Q: What is the target, and where does the binder sit on it?

A: It is a 4-carboxymuconolactone decarboxylase from Paenibacillaceae, or possibly one domain of it. The site is mostly helical, a hydrophobic surface bordered by acidic side chains.

Q: The target sequence is: METNRYNKGLEVLQQMVSEETLDATVKKMEKFSPDMAKLIVEFPYGSLYSRPGLDLKQRSLLTIGAMIASGAAAQLDFHIKGALNVGLTPNEIVEAVMHCVSYAGFPKTLDAMFVVMNVFDEQGITYEEA

The starting minibinder, 66 residues long, is: MSEDNVNLRSLSEEERRAVLERIFKEYAGKYAKLLMRLIEDASIDELVQVLEWFRARGVPIREFKA

The two are predicted to dock like this:
């Protein structure tokens, strides 16, 4: 029986990724650590993303910024795709990455920008500057 | 199309931008203009970091010659 926090976390994640991607990711984590899989769904998504006061687009921008600054580029692919799914535009995502250069420096920002370019190419997104 | 031994510090500002734009066109293609915008106000030390980012990924960067 999943907790109320777990179910809230799944509801958020279902807005950010496809059901196939969600099932594959959660099942993969559960196979190696059921407790970690539960914590990842419950806490970032069930406890934090679900809070009022900021919407999913605002929270996605904040997550991207935090991951760029911390050097967590491996997770950016997931969050760039999630940002698109919750309604952020390609321009908004590019501007968010641009914004991080003065705080994260050029190397981390280049890591992030190439993830963005790869996601845009994979999804057939044509980026044009505003 | 890159320079293996480019020393950005010995180049003019115009030459630095030309070197980086060539690298960006080769490795980012249609996104080269976006990357030029990213570095628009970068210091020489920051441009060196950008160049080294490409070198770390195996991009051959050779001295620019006529």
């Amino acid at each position: 029986m999943e907790t109320n926090r777990y179910n809230k976390g799944l509801e958020v994640l279902q807005q950010m990724v496809s059901e196939e991607t969600l099932d594959a990711t959660v099942k993969k984590m559960e196979k190696f650590s059921p407790d970690m899989a539960k914590l990842i769904v419950e806490f970032p998504y069930g406890s934090l993303y679900s809070r009022p006061g900021l919407d999913l687009k605002q929270r996605s921008l904040l997550t991207i910024g935090a991951m760029i600054a911390s050097g967590a580029a491996a997770q950016l692919d997931f969050h760039i795709k999630g940002a698109l799914n919750v309604g952020l535009t390609p321009n908004e995502i590019v501007e968010a990455v641009m914004h991080c250069v003065s705080y994260a420096g050029f190397p981390k920002t280049l890591d992030a920008m190439f993830v963005v370019m790869n996601v845009f190419d994979e999804q057939g997104i044509t980026y044009e500057e505003a | 199309m890159s320079e293996d031994n480019v020393n950005l510090r010995s180049l003019s500002e115009e030459e630095r931008r030309a070197v980086l734009e060539r690298i960006f066109k080769e490795y980012a293609g249609k996104y080269a203009k976006l990357l030029m915008r990213l570095i628009e106000d970068a210091s020489i030390d920051e441009l060196v970091q950008v160049l080294e980012w490409f070198r770390a990924r195996g991009v051959p960067i050779r001295e620019f010659k006529a």

What kind of evidence is there?

A: Every structure and binding effect here is a computer prediction, not a measurement. Each mutant of the binder is compared with the baseline, the best design so far.

Q: Is Leu34→Glu/Gln49→Arg favourable or unfavourable for binding?

A: Strongly unfavourable, by prediction. In the baseline, Leu34 in the binder's second helix nestles among target Val94, Met98, Met113 and Tyr127, while Gln49 in the third helix rests on target Pro107. The mutant has no reliable pose. Burying a charge among those largely nonpolar residues is probably costly, though Arg49 may contribute.

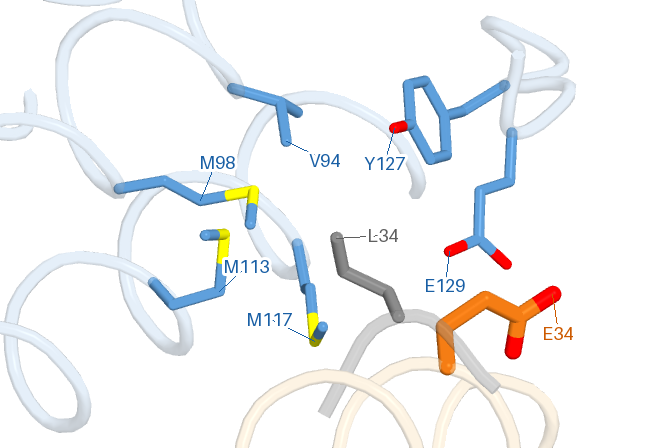
Leu34→Glu, with the old side chain gray, the new one orange, and target residues including Val94, Met98, Met113 and Tyr127 blue. These views use one predicted model apiece and draw its polar contacts as dashes; a bond that most other predictions lack is treated as absent in the text.

Q: Does Leu38→Ile/Glu46→Asp make a better or a worse binder?

A: A far worse one is predicted. Leu38, in the second helix, touches target Met98, Val101, Phe106, Thr109 and Leu110, and Glu46, in the third, leans on Phe106. The new contacts are uncertain, but branching nearer the backbone at 38 and a shorter reach at 46 could both spoil the fit.

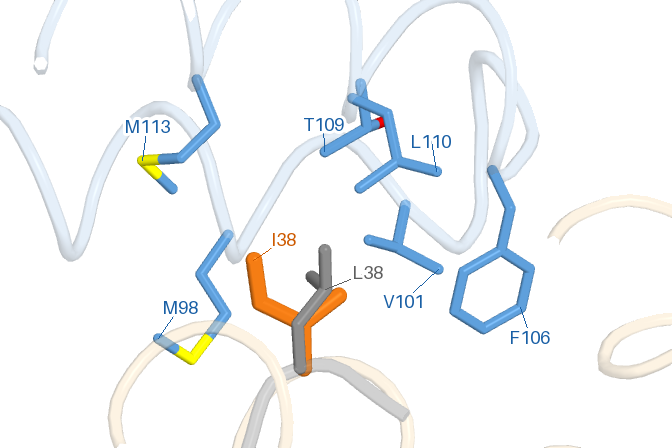
Leu38→Ile beside target Met98, Val101, Phe106 and Leu110.

Q: Sort Leu34→Val/Glu46→Leu/Val50→Met: stronger binder, weaker binder, or no change?

A: Much weaker in the prediction, with no dependable placement. Valine may fall short of the target pocket that Leu34 fills. Methionine may crowd target Phe106 and Leu110, where the third helix's Val50 fits, and Leu46 alters another contact with Phe106.

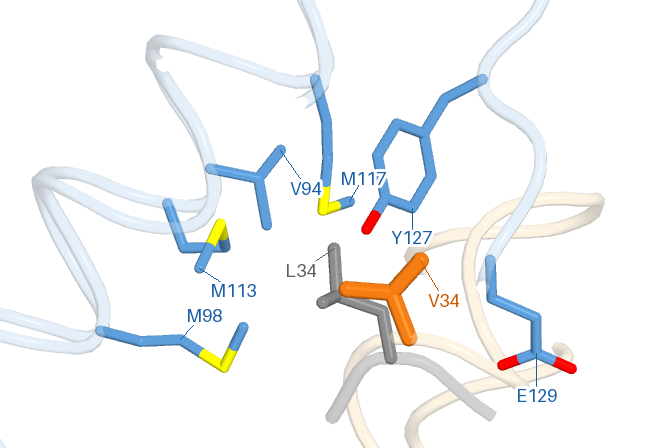
Leu34→Val beside target Val94, Met98, Met113 and Tyr127.

Q: What is the effect of Ala42→Tyr/Gln49→Trp/Arg57→His on binding?

A: Negative, and the predicted drop is large. Ala42, in a binder loop, touches target Phe106, and Arg57, in the third helix, forms a salt bridge with target Asp111. No clear pose emerges. Big rings at 42 and 49 might clash, and the shorter, mostly neutral histidine is unlikely to keep the bridge.

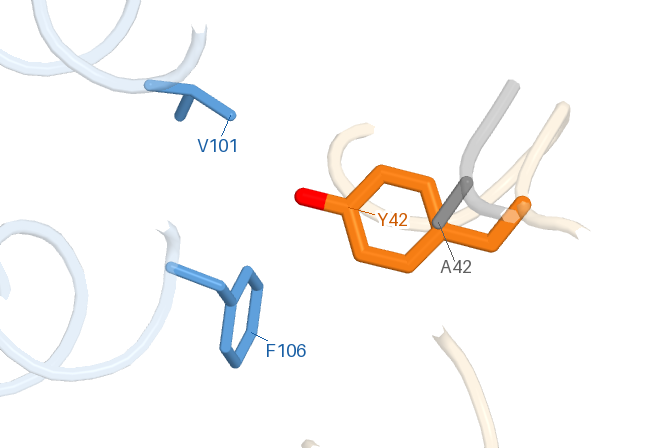
Ala42→Tyr beside target Val101 and Phe106.

Q: Is Leu34→Ile/Val50→Met favourable or unfavourable?

A: Predicted to be very unfavourable, leaving the binder's position unresolved. Both side chains stay hydrophobic, so shape is the likely problem, whether at 34 against target Met98 and Met113 or at 50 against target Phe106 and Leu110.

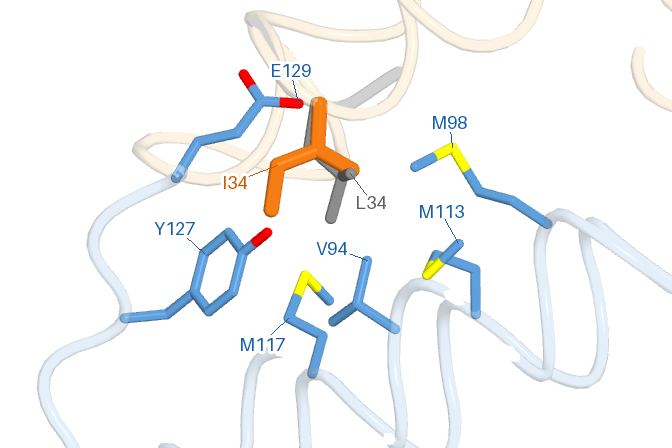
Leu34→Ile among target Val94, Met98, Met113 and Tyr127.

Q: Would Gln49→Ile/Trp53→Lys give a better or a worse binder?

A: A much worse binder, as modelled. Trp53, in the third helix, covers target Pro107, Leu110 and Phe114 and hydrogen-bonds to Asp111 and the Pro107 backbone. The mutant cannot be placed with confidence. Lysine could in principle pair with Asp111, but probably cannot replace the ring's broad packing surface.

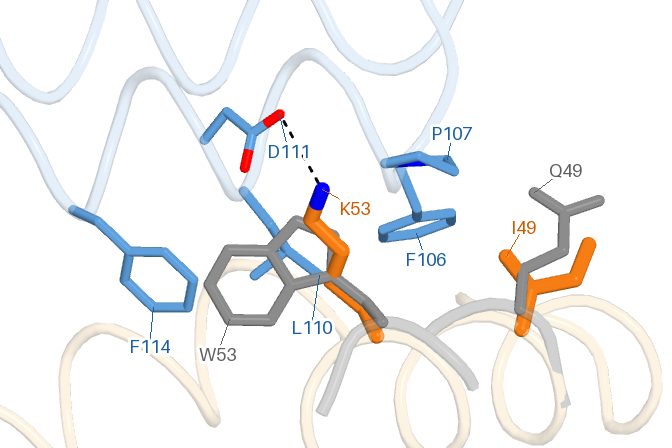
Trp53→Lys/Gln49→Ile beside target Pro107, Leu110, Asp111 and Phe114.

Q: Where does Ile39→Val/Glu46→Met/Val50→Ile fall: stronger, weaker or unchanged?

A: Far weaker, by computation. Ile39 in the second helix joins Glu46 and Val50 around target Phe106. Reshaping all three may disrupt the cradle for that ring, though there is no trustworthy pose to show it.

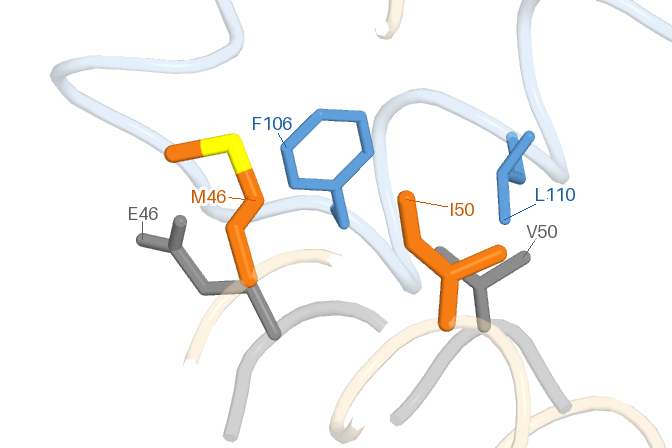
Val50→Ile/Glu46→Met beside target Phe106 and Leu110.

Q: What is the effect of Leu34→Pro/Phe54→Val, briefly?

A: Sharply negative in the prediction, with no settled pose. Proline lacks the backbone hydrogen a helix needs and may distort the second helix. In the third, valine removes the ring that Phe54 sets against target Phe114.

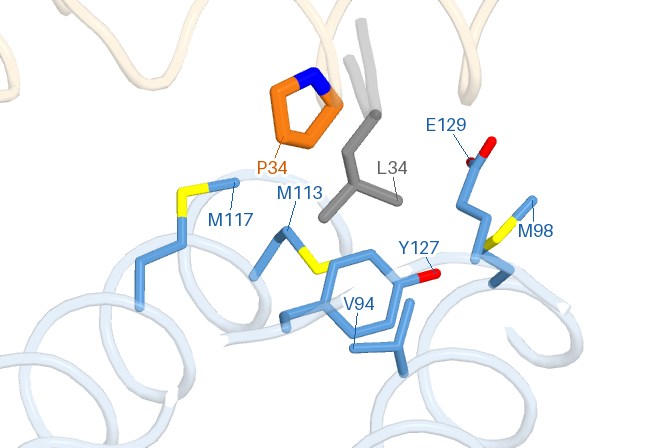
Leu34→Pro beside target Val94, Met98, Met113 and Tyr127.

Q: State whether Tyr31→Ile/Trp53→Leu is favourable or unfavourable.

A: Highly unfavourable, as computed. Tyr31, in a binder loop, lies against target Met117 and hydrogen-bonds to Asp121, much as Trp53 bonds to target Asp111. The mutant's contacts are unresolved, but neither new side chain offers a ring or a hydrogen bond, which may explain the loss.

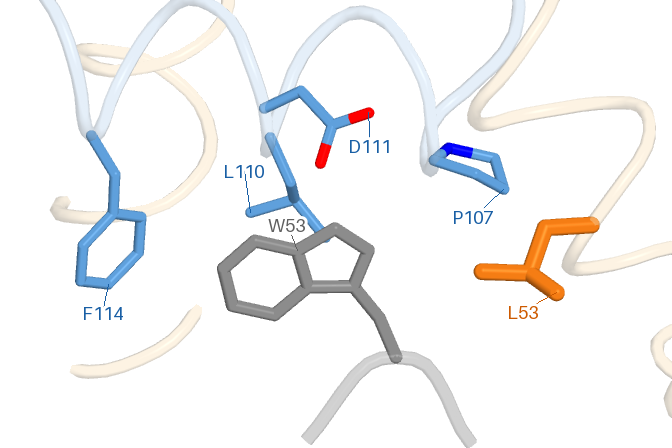
Trp53→Leu laid onto the baseline pose, beside target Pro107, Leu110, Asp111 and Phe114.

Q: Does Tyr27→Glu/Trp53→Tyr make the binder better or worse?

A: Neither; predicted binding stays comparable, and the starting design remains the baseline. Position 27, in the first helix, only grazes target Phe114 either way. Tyr53 keeps the contacts with target Pro107 and Leu110 and the hydrogen bond to Asp111, but loses Phe114 and the backbone bond. Binder Ala28 gains target Met117, while binder Leu35 and Ala42 lose Phe114 and Phe106 respectively. A ring with a hydrogen-bond donor seems sufficient at 53.

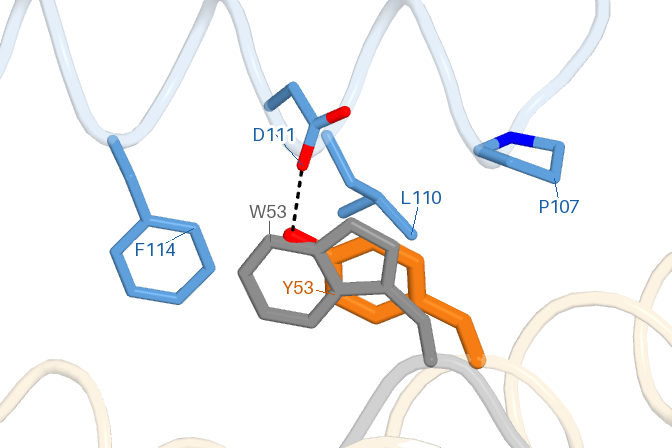
Trp53→Tyr beside target Pro107, Leu110, Asp111 and Phe114.

Q: Sort Leu34→Val/Arg37→Met/Arg57→Met into stronger, weaker or no change.

A: Predicted to be much weaker, without a credible pose. Arg37, in the second helix, forms salt bridges with target Glu95 and Glu129, hydrogen-bonds to Tyr127 and lies along Met98. Methionine cannot supply those charge pairs, or Arg57's with target Asp111. The smaller Val34 may add to the damage.

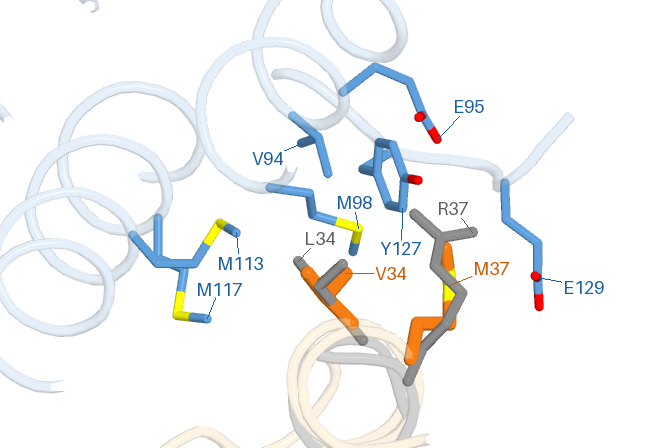
Leu34→Val/Arg37→Met beside target Glu95, Met98, Tyr127 and Glu129.

Q: How does Tyr31→Phe/Val50→Glu affect binding?

A: Negatively, by a wide predicted margin. Phenylalanine lacks the hydroxyl for bonding to target Asp121, and glutamate brings a charge to where Val50 meets target Phe106 and Leu110. Either could be responsible, and the pose is too uncertain to help.

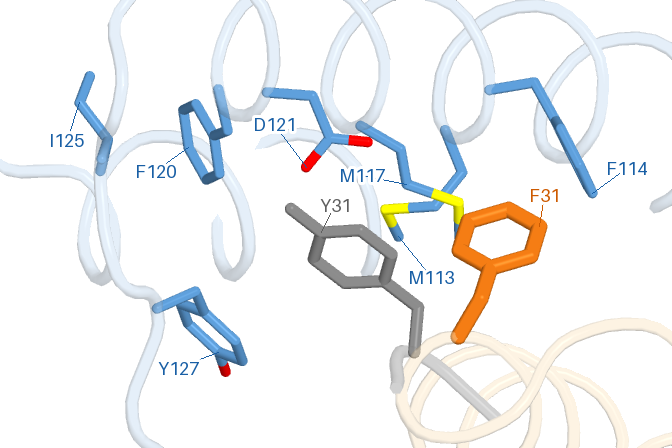
Tyr31→Phe laid onto the baseline pose, near target Met117, Phe120 and Asp121.

Q: Is Ala18→Gly/Gln49→Ile/Trp53→Tyr favourable or unfavourable?

A: Favourable in the prediction, and all three mutations enter the baseline. Position 18, in the first helix, has no steady target contact before or after. Ile49 rests on target Pro107 as glutamine does, and Tyr53 again meets Pro107 and Leu110 and bonds to Asp111. Binder Ala28 gains target Met117 and Leu35 gains Met113, while Leu38 loses Thr109.

A nonpolar isoleucine plausibly suits the proline ring better, but its share is not isolated. It also appears in the much weaker Lys53 mutant, so it is not enough by itself to offset that change.

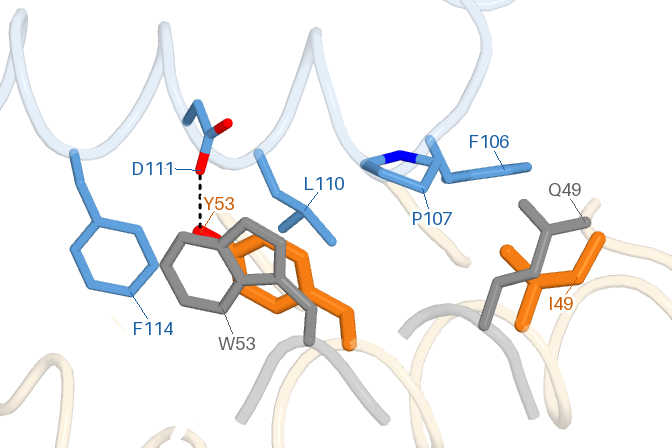
Trp53→Tyr/Gln49→Ile beside target Pro107, Leu110 and Asp111.

Q: Does Glu46→Gln/Lys65→Leu turn this into a better or a worse binder?

A: A better one, as predicted, and both mutations carry forward. Gln46 lies against target Phe106 as glutamate does, and position 65, in the fourth helix, makes no lasting target contact either way. Binder Ile39 picks up Phe106, while Leu38 loses target Val101. A neutral amide may sit more easily beside an aromatic ring on an acidic target, though Leu65 could act indirectly.

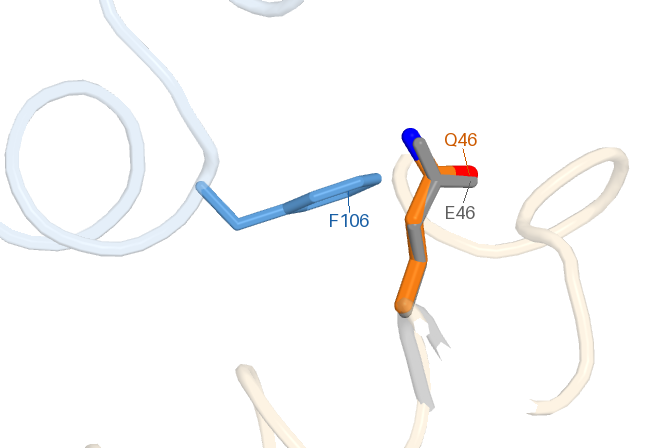
Glu46→Gln beside target Phe106.

Q: Which bin takes Tyr31→Thr/Leu38→Met: stronger, weaker or no change?

A: Weaker, by a large computed margin. Thr31 keeps target Met117 but loses both packing and hydrogen bonding with Asp121. Binder Lys30 also loses its salt bridge to Asp121, and Leu35 parts from target Phe114 and Met117. Met38 keeps leucine's partners and adds target Val101, so the loosening around 31 looks the likelier cause.

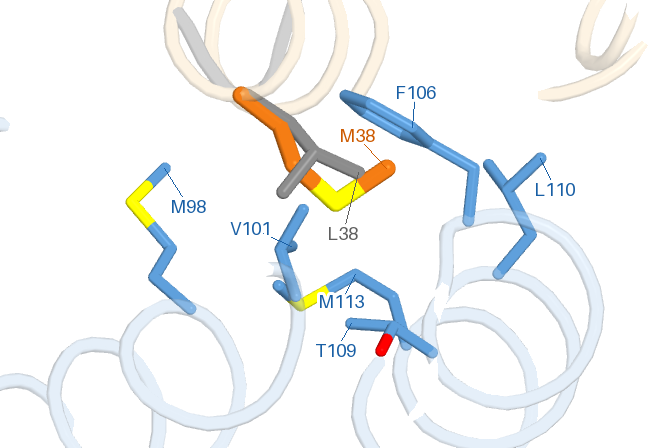
Leu38→Met beside target Met98, Val101, Phe106 and Leu110.

Q: What is the effect of Lys33→Asn/Leu35→Phe/Ile39→Met?

A: Negative, by prediction, so the baseline stands. All three lie in the second helix. Position 33 still only brushes target Glu129, and 39 still meets Phe106. Phe35 keeps target Met113 and Phe114 but trades Met117 for Leu110. Binder Phe24 gains Leu110 too, and Leu38 regains Val101. The contacts do not clearly explain the decline.

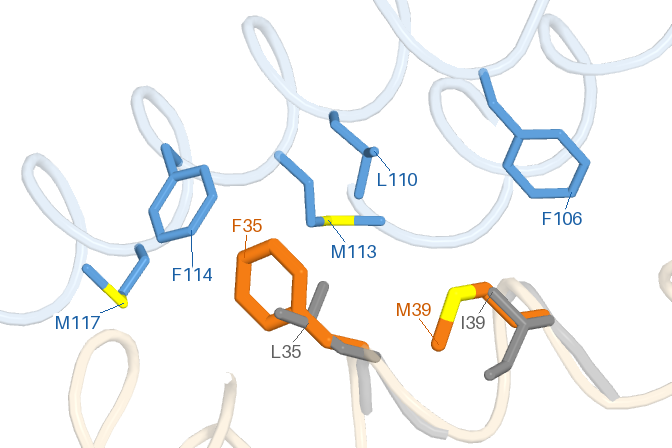
Leu35→Phe/Ile39→Met beside target Phe106, Leu110, Met113, Phe114 and Met117.

Q: Which design is best overall?

A: The one carrying Ala18→Gly/Glu46→Gln/Gln49→Ile/Trp53→Tyr/Lys65→Leu. It is predicted to bind far better than the start, with a confidently modelled interface. Its sequence is: MSEDNVNLRSLSEEERRGVLERIFKEYAGKYAKLLMRLIEDASIDQLVIVLEYFRARGVPIREFLA

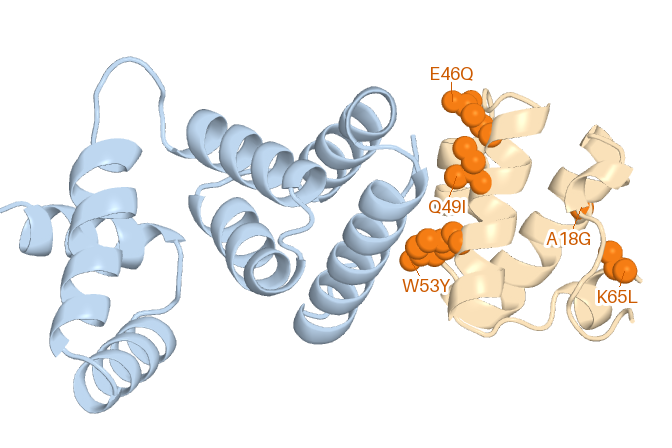
The final complex, with the target pale blue, the binder pale orange and side chains that differ from the start as orange spheres.

Q: What does this target want from a binder?

A: The predictions favour a closely fitted hydrophobic centre. Binder Leu34, Leu35 and Leu38 cover the surface around target Met98, Leu110 and Met113. Binder Ile39, Ala42, Gln46 and Val50 surround target Phe106, with Ile49 on Pro107 and Phe54 on Phe114.

They also favour partners for the target's acidic rim: binder Arg37 for Glu95 and Glu129, Lys30 and Tyr31 for Asp121, and Arg57 plus a hydrogen-bonding aromatic at 53, tyrosine or tryptophan, for Asp111.

Every mutant combines mutations, so rules for single positions are inferences. With that caution, the predictions argue against charges at 34 or 50, proline in the second helix, stripping the rings from 31 or 53, and removing the interface arginines. Even conservative hydrophobic swaps at 34, 35, 38, 39 and 50 appear only in mutants expected to bind more weakly.